Biochemist: The target is the addiction module antidote protein from Pseudomonadota.

Its sequence: MSQVLEDGDNDELIRSLGHIAKAKGMAVVAKDSGLGRESLYKALSPGSQPRFETITKVINALGLKISIHT

The starting minibinder: SSAFDKIISLIKKAKGSSDVEEIFKGVDEILDLAEEADFSKDEFKELERNLSSLIGVLRALAKKNKKYAGIFMFMIDDIEDVIKEGYKRAMQ

Predicted complex (target, then binder):
């Protein structure tokens, strides 16, 4: 079972992505996401409200997938 | 080495700054340079001392400024990784 992320809770998502990014290495995640280190730190800081495009880049760099079902 | 001298200069500038963005830009450059450079044993000893001092400043800023605390803690974590990697290389 993949990691459980609660839908609709931005703060919990940001916290979870931050934890995973730190474990993988912030320099690696910055490179793989195409974000600069400053942008990555800001996006993953508690209370941030990054654009969906930014979140998608981080998720892809972490090797995670977003599934959308209609 | 020239990377060593540049990093020491950047550490001193960051420690003397009161501007969060200026501090981040300095730390960002320090981390980029440190990832690509090799240091002699003597260079690393001085580097570690200066990086530890910078970490102390960043911890104080994180306590003082809740808005930016997360960013400062990410900086600290990455700086600590530089020190840890330097110790690994010094033991070879």
């Amino acid at each position: 079972m993949s990691q459980v992320l609660e839908d609709g809770d931005n703060d919990e998502l940001i916290r979870s992505l931050g934890h995973i990014a730190k474990a993988k290495g912030m320099a690696v995640v910055a490179k793989d996401s195409g974000l600069g280190r400053e942008s990555l730190y800001k996006a993953l800081s508690p209370g941030s409200q990054p654009r969906f495009e930014t979140i998608t880049k981080v998720i892809n760099a972490l090797g995670l997938k977003i599934s959308i079902h209609t | 080495s020239s990377a060593f001298d540049k990093i020491i200069s950047l550490i001193k500038k960051a420690k003397g700054s009161s501007d969060v963005e200026e501090i981040f830009k300095g730390v960002d450059e320090i981390l980029d340079l440190a990832e690509e450079a090799d240091f002699s044993k003597d260079e690393f000893k001085e580097l570690e001392r200066n990086l530890s001092s910078l970490i102390g400043v960043l911890r104080a800023l994180a306590k003082k400024n809740k808005k930016y605390a997360g960013i400062f803690m990410f900086m600290i974590d990455d700086i600590e990784d530089v020190i840890k990697e330097g110790y690994k290389r010094a033991m070879q």

Structural biologist: All structures and outcomes here are computed predictions, with no experimental check.

Biochemist: The binder's L31, in helix 2, rests against target R37. Would one expect L31R to bind less well than the starting design?

Structural biologist: Yes, far weaker binding is expected, and no reliable pose emerges. Arginine probably puts a positive charge where it repels R37. The leucine stays.

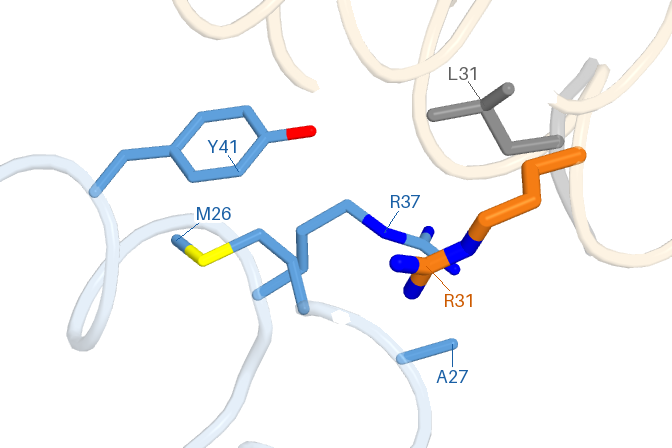
L31R near target R37 and Y41, with the old side chain gray, the new one orange and target residues blue. In every panel, a dashed line is a polar contact in that particular model; a bond that most other predictions lack is treated as absent in the text.

Biochemist: Binder E21 pairs with target K42 near the like-charged E38, D77 pairs with target K22, and D78 touches target M26, R37 and Y41. Is E21Y/D77K/D78E a good or bad idea?

Structural biologist: Neither, as predicted binding holds steady. The pose is different, though: Y21 lies against target T56, I59 and N60, K77 pairs with target D9, and E78 grazes target M1. The original contacts seem traded for others, and the variant is dropped.

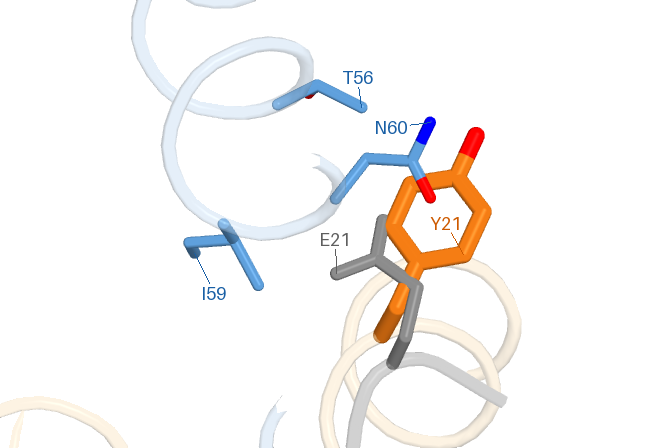
E21Y with target T56, I59 and N60, the old binder overlaid on the new pose.

Biochemist: In binder helix 4, I71 leans on target Y41, while M73 has no lasting contact. Does I71V/M73G cost any binding?

Structural biologist: No, it gains predicted binding and becomes the best design so far. The smaller V71 touches target Y41 and K42, and G73 makes no steady contact. The helix may settle more comfortably, but neither substitution can be credited alone.

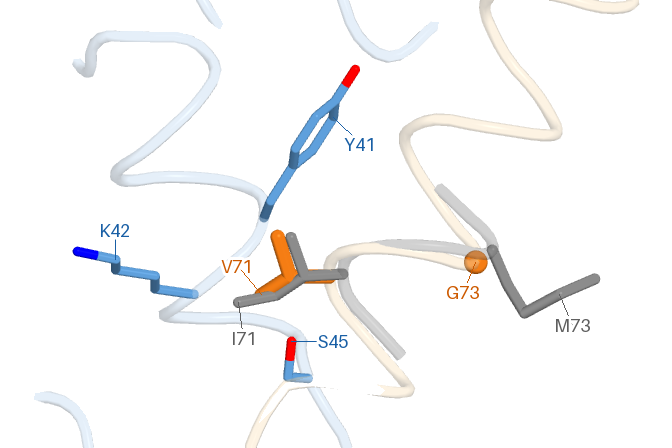
I71V/M73G with target Y41, K42 and S45.

Biochemist: Binder L31 touches target R37, and D77 now lies against target K22, with a backbone hydrogen bond. Should L31I/D77I bind less well than the best design so far?

Structural biologist: Yes, much weaker binding is anticipated, so it is discarded. Both isoleucines keep their neighbors, but the hydrogen bond goes, as does a salt bridge from binder E35 to target K31. Branching near the backbone may fit poorly at either site.

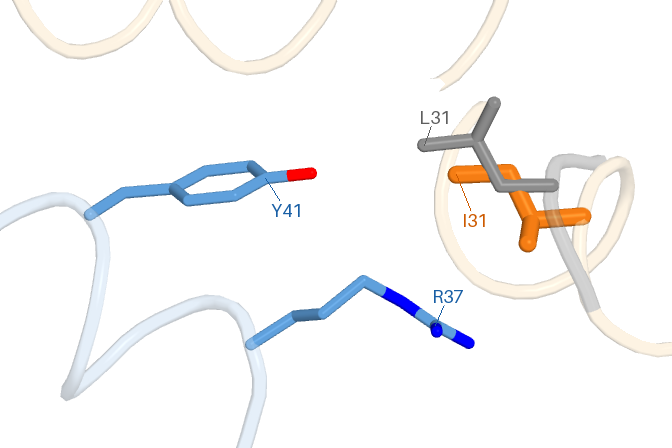
L31I with target R37 and Y41.

Biochemist: What about E21Q/L31F/E35D, good or bad? In the binder, E21 pairs with target K42, L31 touches target R37, and E35 pairs with target K31.

Structural biologist: Bad: predicted binding drops sharply, and none is kept. F31 still meets R37, but Q21 only brushes the target, the shorter D35 loses contact, and binder D32 no longer pairs with R37. The lost charge pairs or the bulky ring could be responsible.

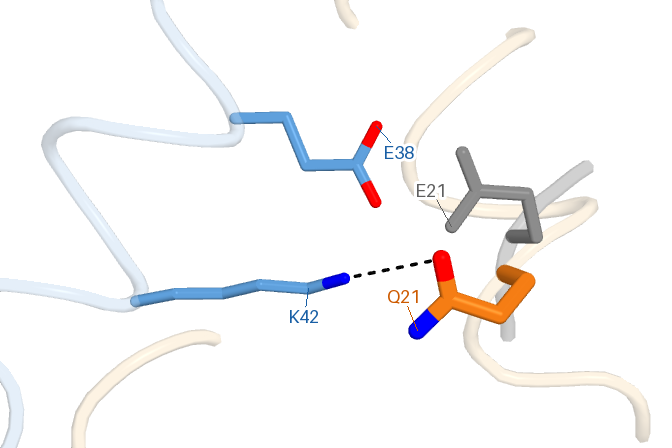
E21Q with target E38 and K42.

Biochemist: Binder D28, in helix 2, holds target R37 through a salt bridge and a backbone hydrogen bond. Is there a price for D28A?

Structural biologist: No, modelled binding holds, though the substitution is not adopted here. A28 nestles against target R37 and E38, and binder E35 now pairs with R37, which may compensate for the missing charge.

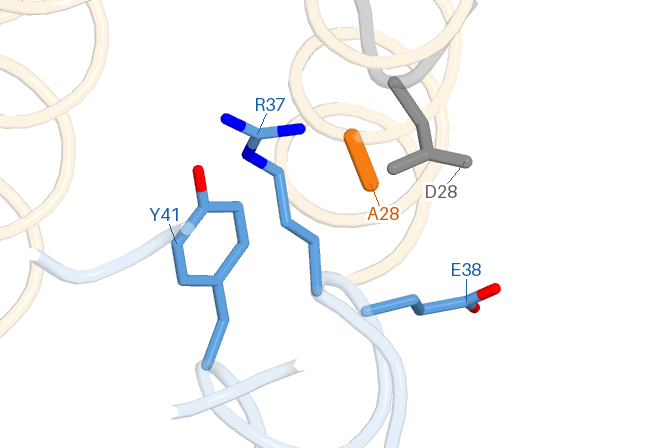
D28A with target R37, E38 and Y41.

Biochemist: Back to binder L31, beside target R37. Would one anticipate weaker binding from L31E?

Structural biologist: Yes, far weaker in the prediction, with no dependable pose, so leucine remains. An acid looks like a natural partner for arginine, yet both charges fare badly here. This position probably needs nonpolar contact with the arginine's hydrocarbon stem.

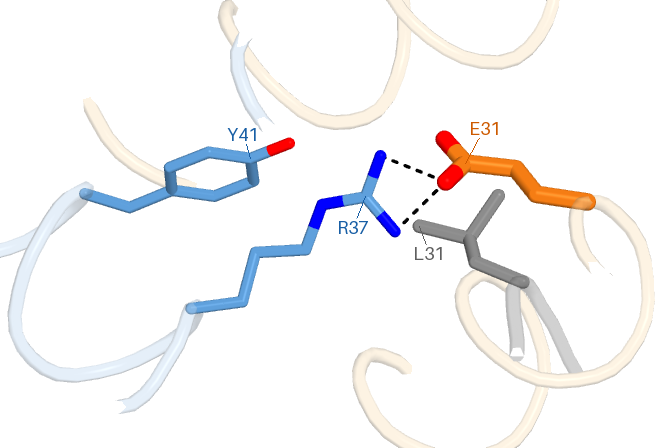
L31E near target R37 and Y41.

Biochemist: Binder F24 lies against target E38, D28 pairs with target R37, and D77 contacts target K22. Is F24I/D28A/D77S a good move or a bad one?

Structural biologist: A good one: predicted affinity rises, and all three carry forward. I24 keeps E38, A28 touches R37, and S77 hydrogen-bonds to K22. Binder L31 also reaches target Y41, and E35 switches to R37. Smaller side chains may allow a closer fit. D28A alone was neutral, so the gain probably needs at least one of the others.

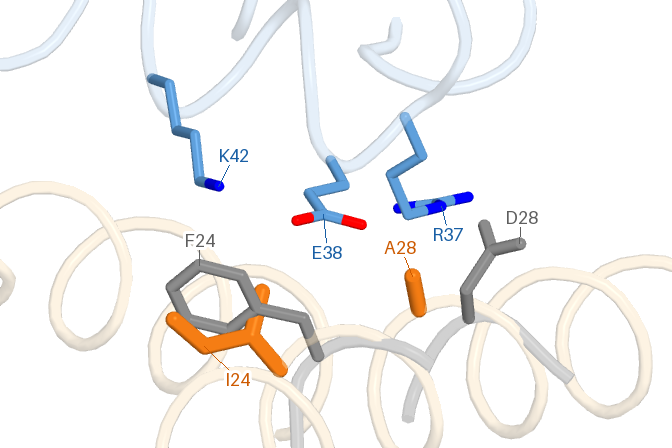
F24I/D28A with target R37, E38 and K42.

Biochemist: K67, in a binder loop, has no steady partner. Does K67Y cost anything?

Structural biologist: No, computed binding is about level. The pose shifts, and binder Y67 and Y68 both meet target P46, while binder E21 loses its salt bridge to target K42. Aromatic rings suit proline, but gains and losses seem to cancel, and lysine stays.

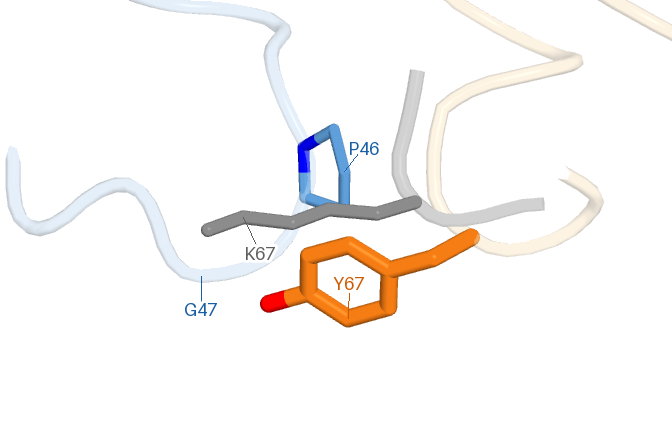
K67Y with target P46 and G47, the old binder overlaid on the new pose.

Biochemist: Binder D78 pairs with target K22 and R37 and hydrogen-bonds to target Y41, while D81 also pairs with K22. Would you expect D78V/D81E to bind less well?

Structural biologist: Yes, weaker binding is expected, and it is set aside. V78 touches target K22, M26 and Y41, and E81 touches K22, but those salt bridges and the hydrogen bond vanish. Nonpolar contact is apparently a poor replacement between two basic residues.

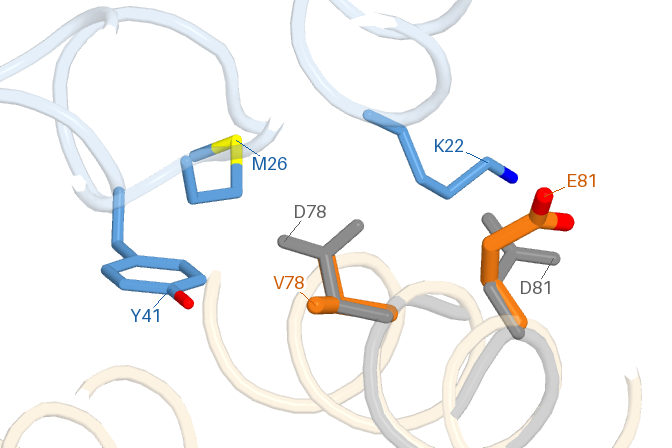
D78V/D81E with target K22, M26 and Y41, the old binder overlaid on the new pose.

Biochemist: Binder A14 in helix 1 and R59 in helix 3 make no steady target contact, while F74 in helix 4 sits against target M26, Y41 and L44. Good idea or bad, A14V/R59N/F74Y?

Structural biologist: Bad, with a steep fall in predicted binding, so the trio is rejected. Y74 touches target G18, K22 and M26, while V14 and N59 stay out of contact. These contacts don't reveal which substitution is responsible.

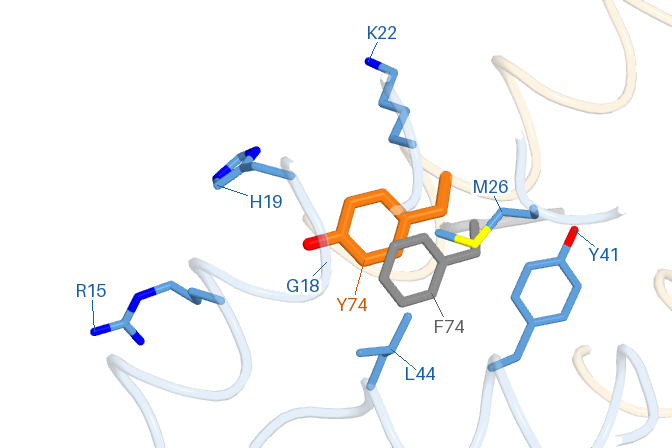
F74Y within the triple variant, with target G18, K22, M26, Y41 and L44.

Biochemist: Does F74Y alone, at that same patch of target M26, Y41 and L44, sacrifice binding?

Structural biologist: No, it gains predicted binding and becomes the best design so far. The pose shifts, and Y74 keeps all three neighbors while adding target G18 and K22. Binder I24 and A28 also reach Y41. Tyrosine probably preserves the ring's fit while its polar tip suits the patch's edge. The previous loss therefore seems to involve A14V, R59N or both.

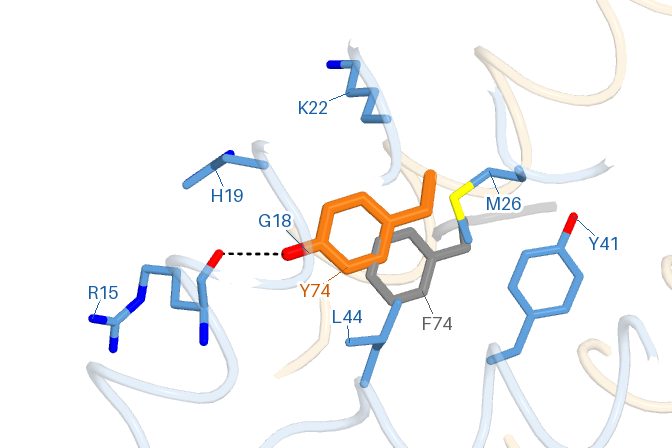
F74Y alone, with target G18, K22, M26, Y41 and L44.

Biochemist: Y68 in the binder's loop now rests on target P46. Should we anticipate weaker binding with Y68H?

Structural biologist: Yes, much weaker binding is predicted, so tyrosine stays. H68 only skims target S45 and P46, and binder D78 fits less closely against target R37 and Y41. The smaller, more polar ring probably covers the proline poorly.

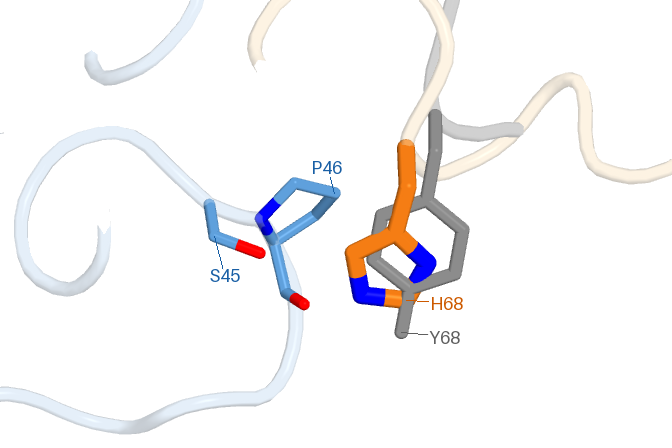
Y68H with target S45 and P46.

Biochemist: Binder D32 and E35 both form salt bridges with target R37. Is D32W/E35W helpful or harmful?

Structural biologist: Harmful: modelled binding falls a long way, and both acids are retained. W32 finds no steady partner, and W35 lies against target A27. That contact apparently cannot replace two charge pairs.

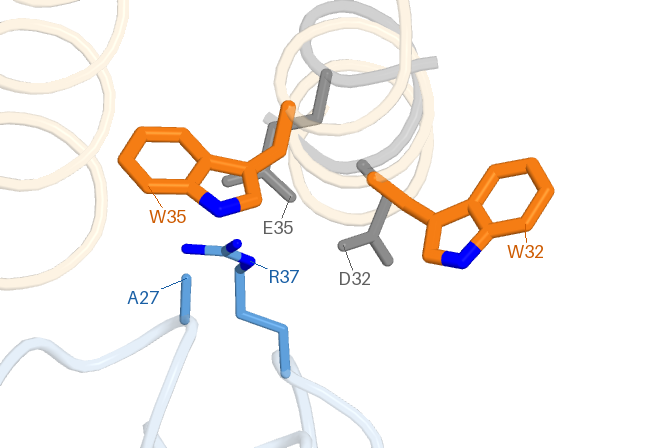
D32W/E35W with target A27 and R37.

Biochemist: Binder E35 and D78 both pair with target R37, and D78 also touches target M26 and hydrogen-bonds to Y41. Do we lose anything with E35T/D78S?

Structural biologist: Yes, a great deal of predicted binding, so it is not kept. T35 hardly reaches R37, and S78 retains only the hydrogen bond to Y41. Again, removing two acids around R37 is the likely cause.

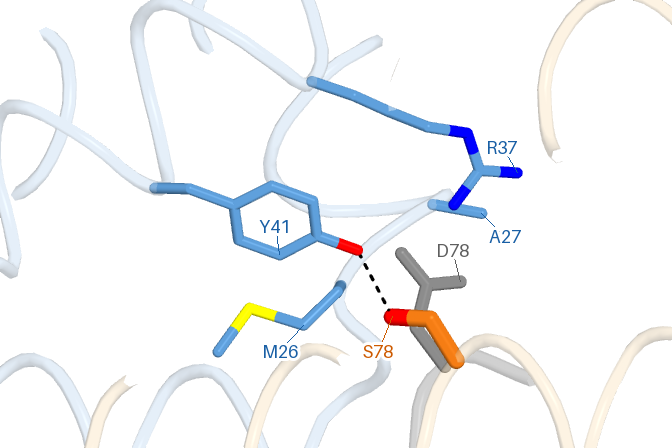
D78S with target M26, R37 and Y41.

Biochemist: Binder K67 now touches target P46, while R59 and I76 have no stable target contacts. Would R59N/K67Y/I76A be expected to bind less well?

Structural biologist: No, comparable binding is expected, and the design stays unchanged. Y67 simply takes over the contact with P46, and the other two remain uninvolved. Since R59N is tolerated here, A14V becomes the likelier culprit in A14V/R59N/F74Y, perhaps by crowding the binder's fold, though it is never isolated.

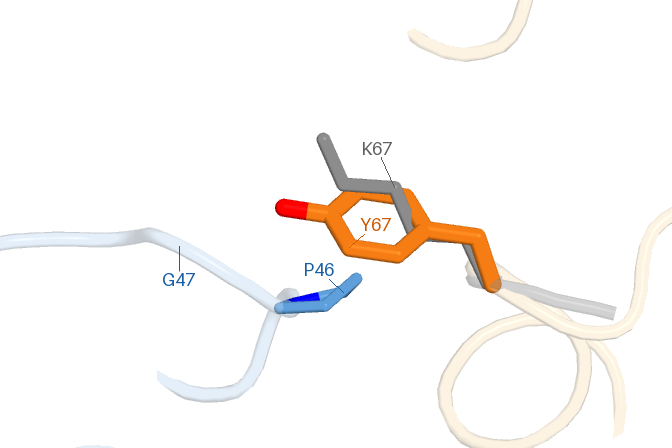
K67Y with target P46 and G47.

Biochemist: Which design comes out best overall?

Structural biologist: The one carrying F24I/D28A/I71V/M73G/F74Y/D77S. It is predicted to bind far better than the start, with a confidently modelled interface.

Its sequence: SSAFDKIISLIKKAKGSSDVEEIIKGVAEILDLAEEADFSKDEFKELERNLSSLIGVLRALAKKNKKYAGVFGYMISDIEDVIKEGYKRAMQ

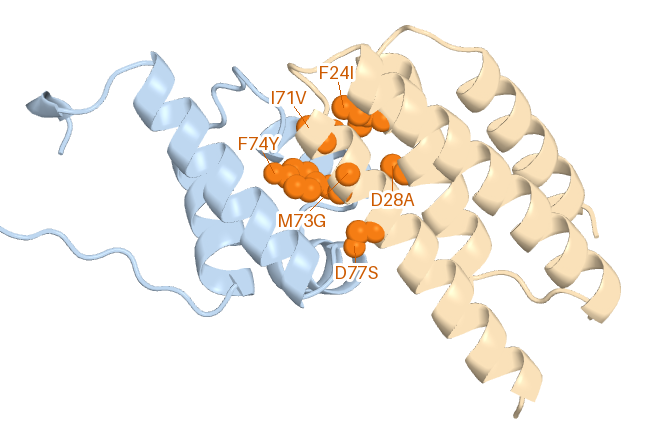
The final complex, with the target pale blue, the binder pale orange and side chains that differ from the start as orange spheres.

Biochemist: So what does this target want from a binder?

Structural biologist: The predictions favor surrounding target R37 with acids at binder positions 32, 35 and 78, plus leucine at 31. D78 also hydrogen-bonds to target Y41, which binder I24, A28 and M75 pack around. They favor tyrosine at binder 74, spanning target G18, K22, M26, Y41 and L44, and tyrosine at 68 against target P46. Compact side chains at binder 24, 28, 71 and 77 do well, although their gains come only in combinations, and 67 accepts lysine or tyrosine.

They disfavor either charge at binder 31, histidine at 68, and stripping the acids around target R37. Isoleucine or phenylalanine at 31 and valine at 14 are also suspect, though each appears only alongside other substitutions.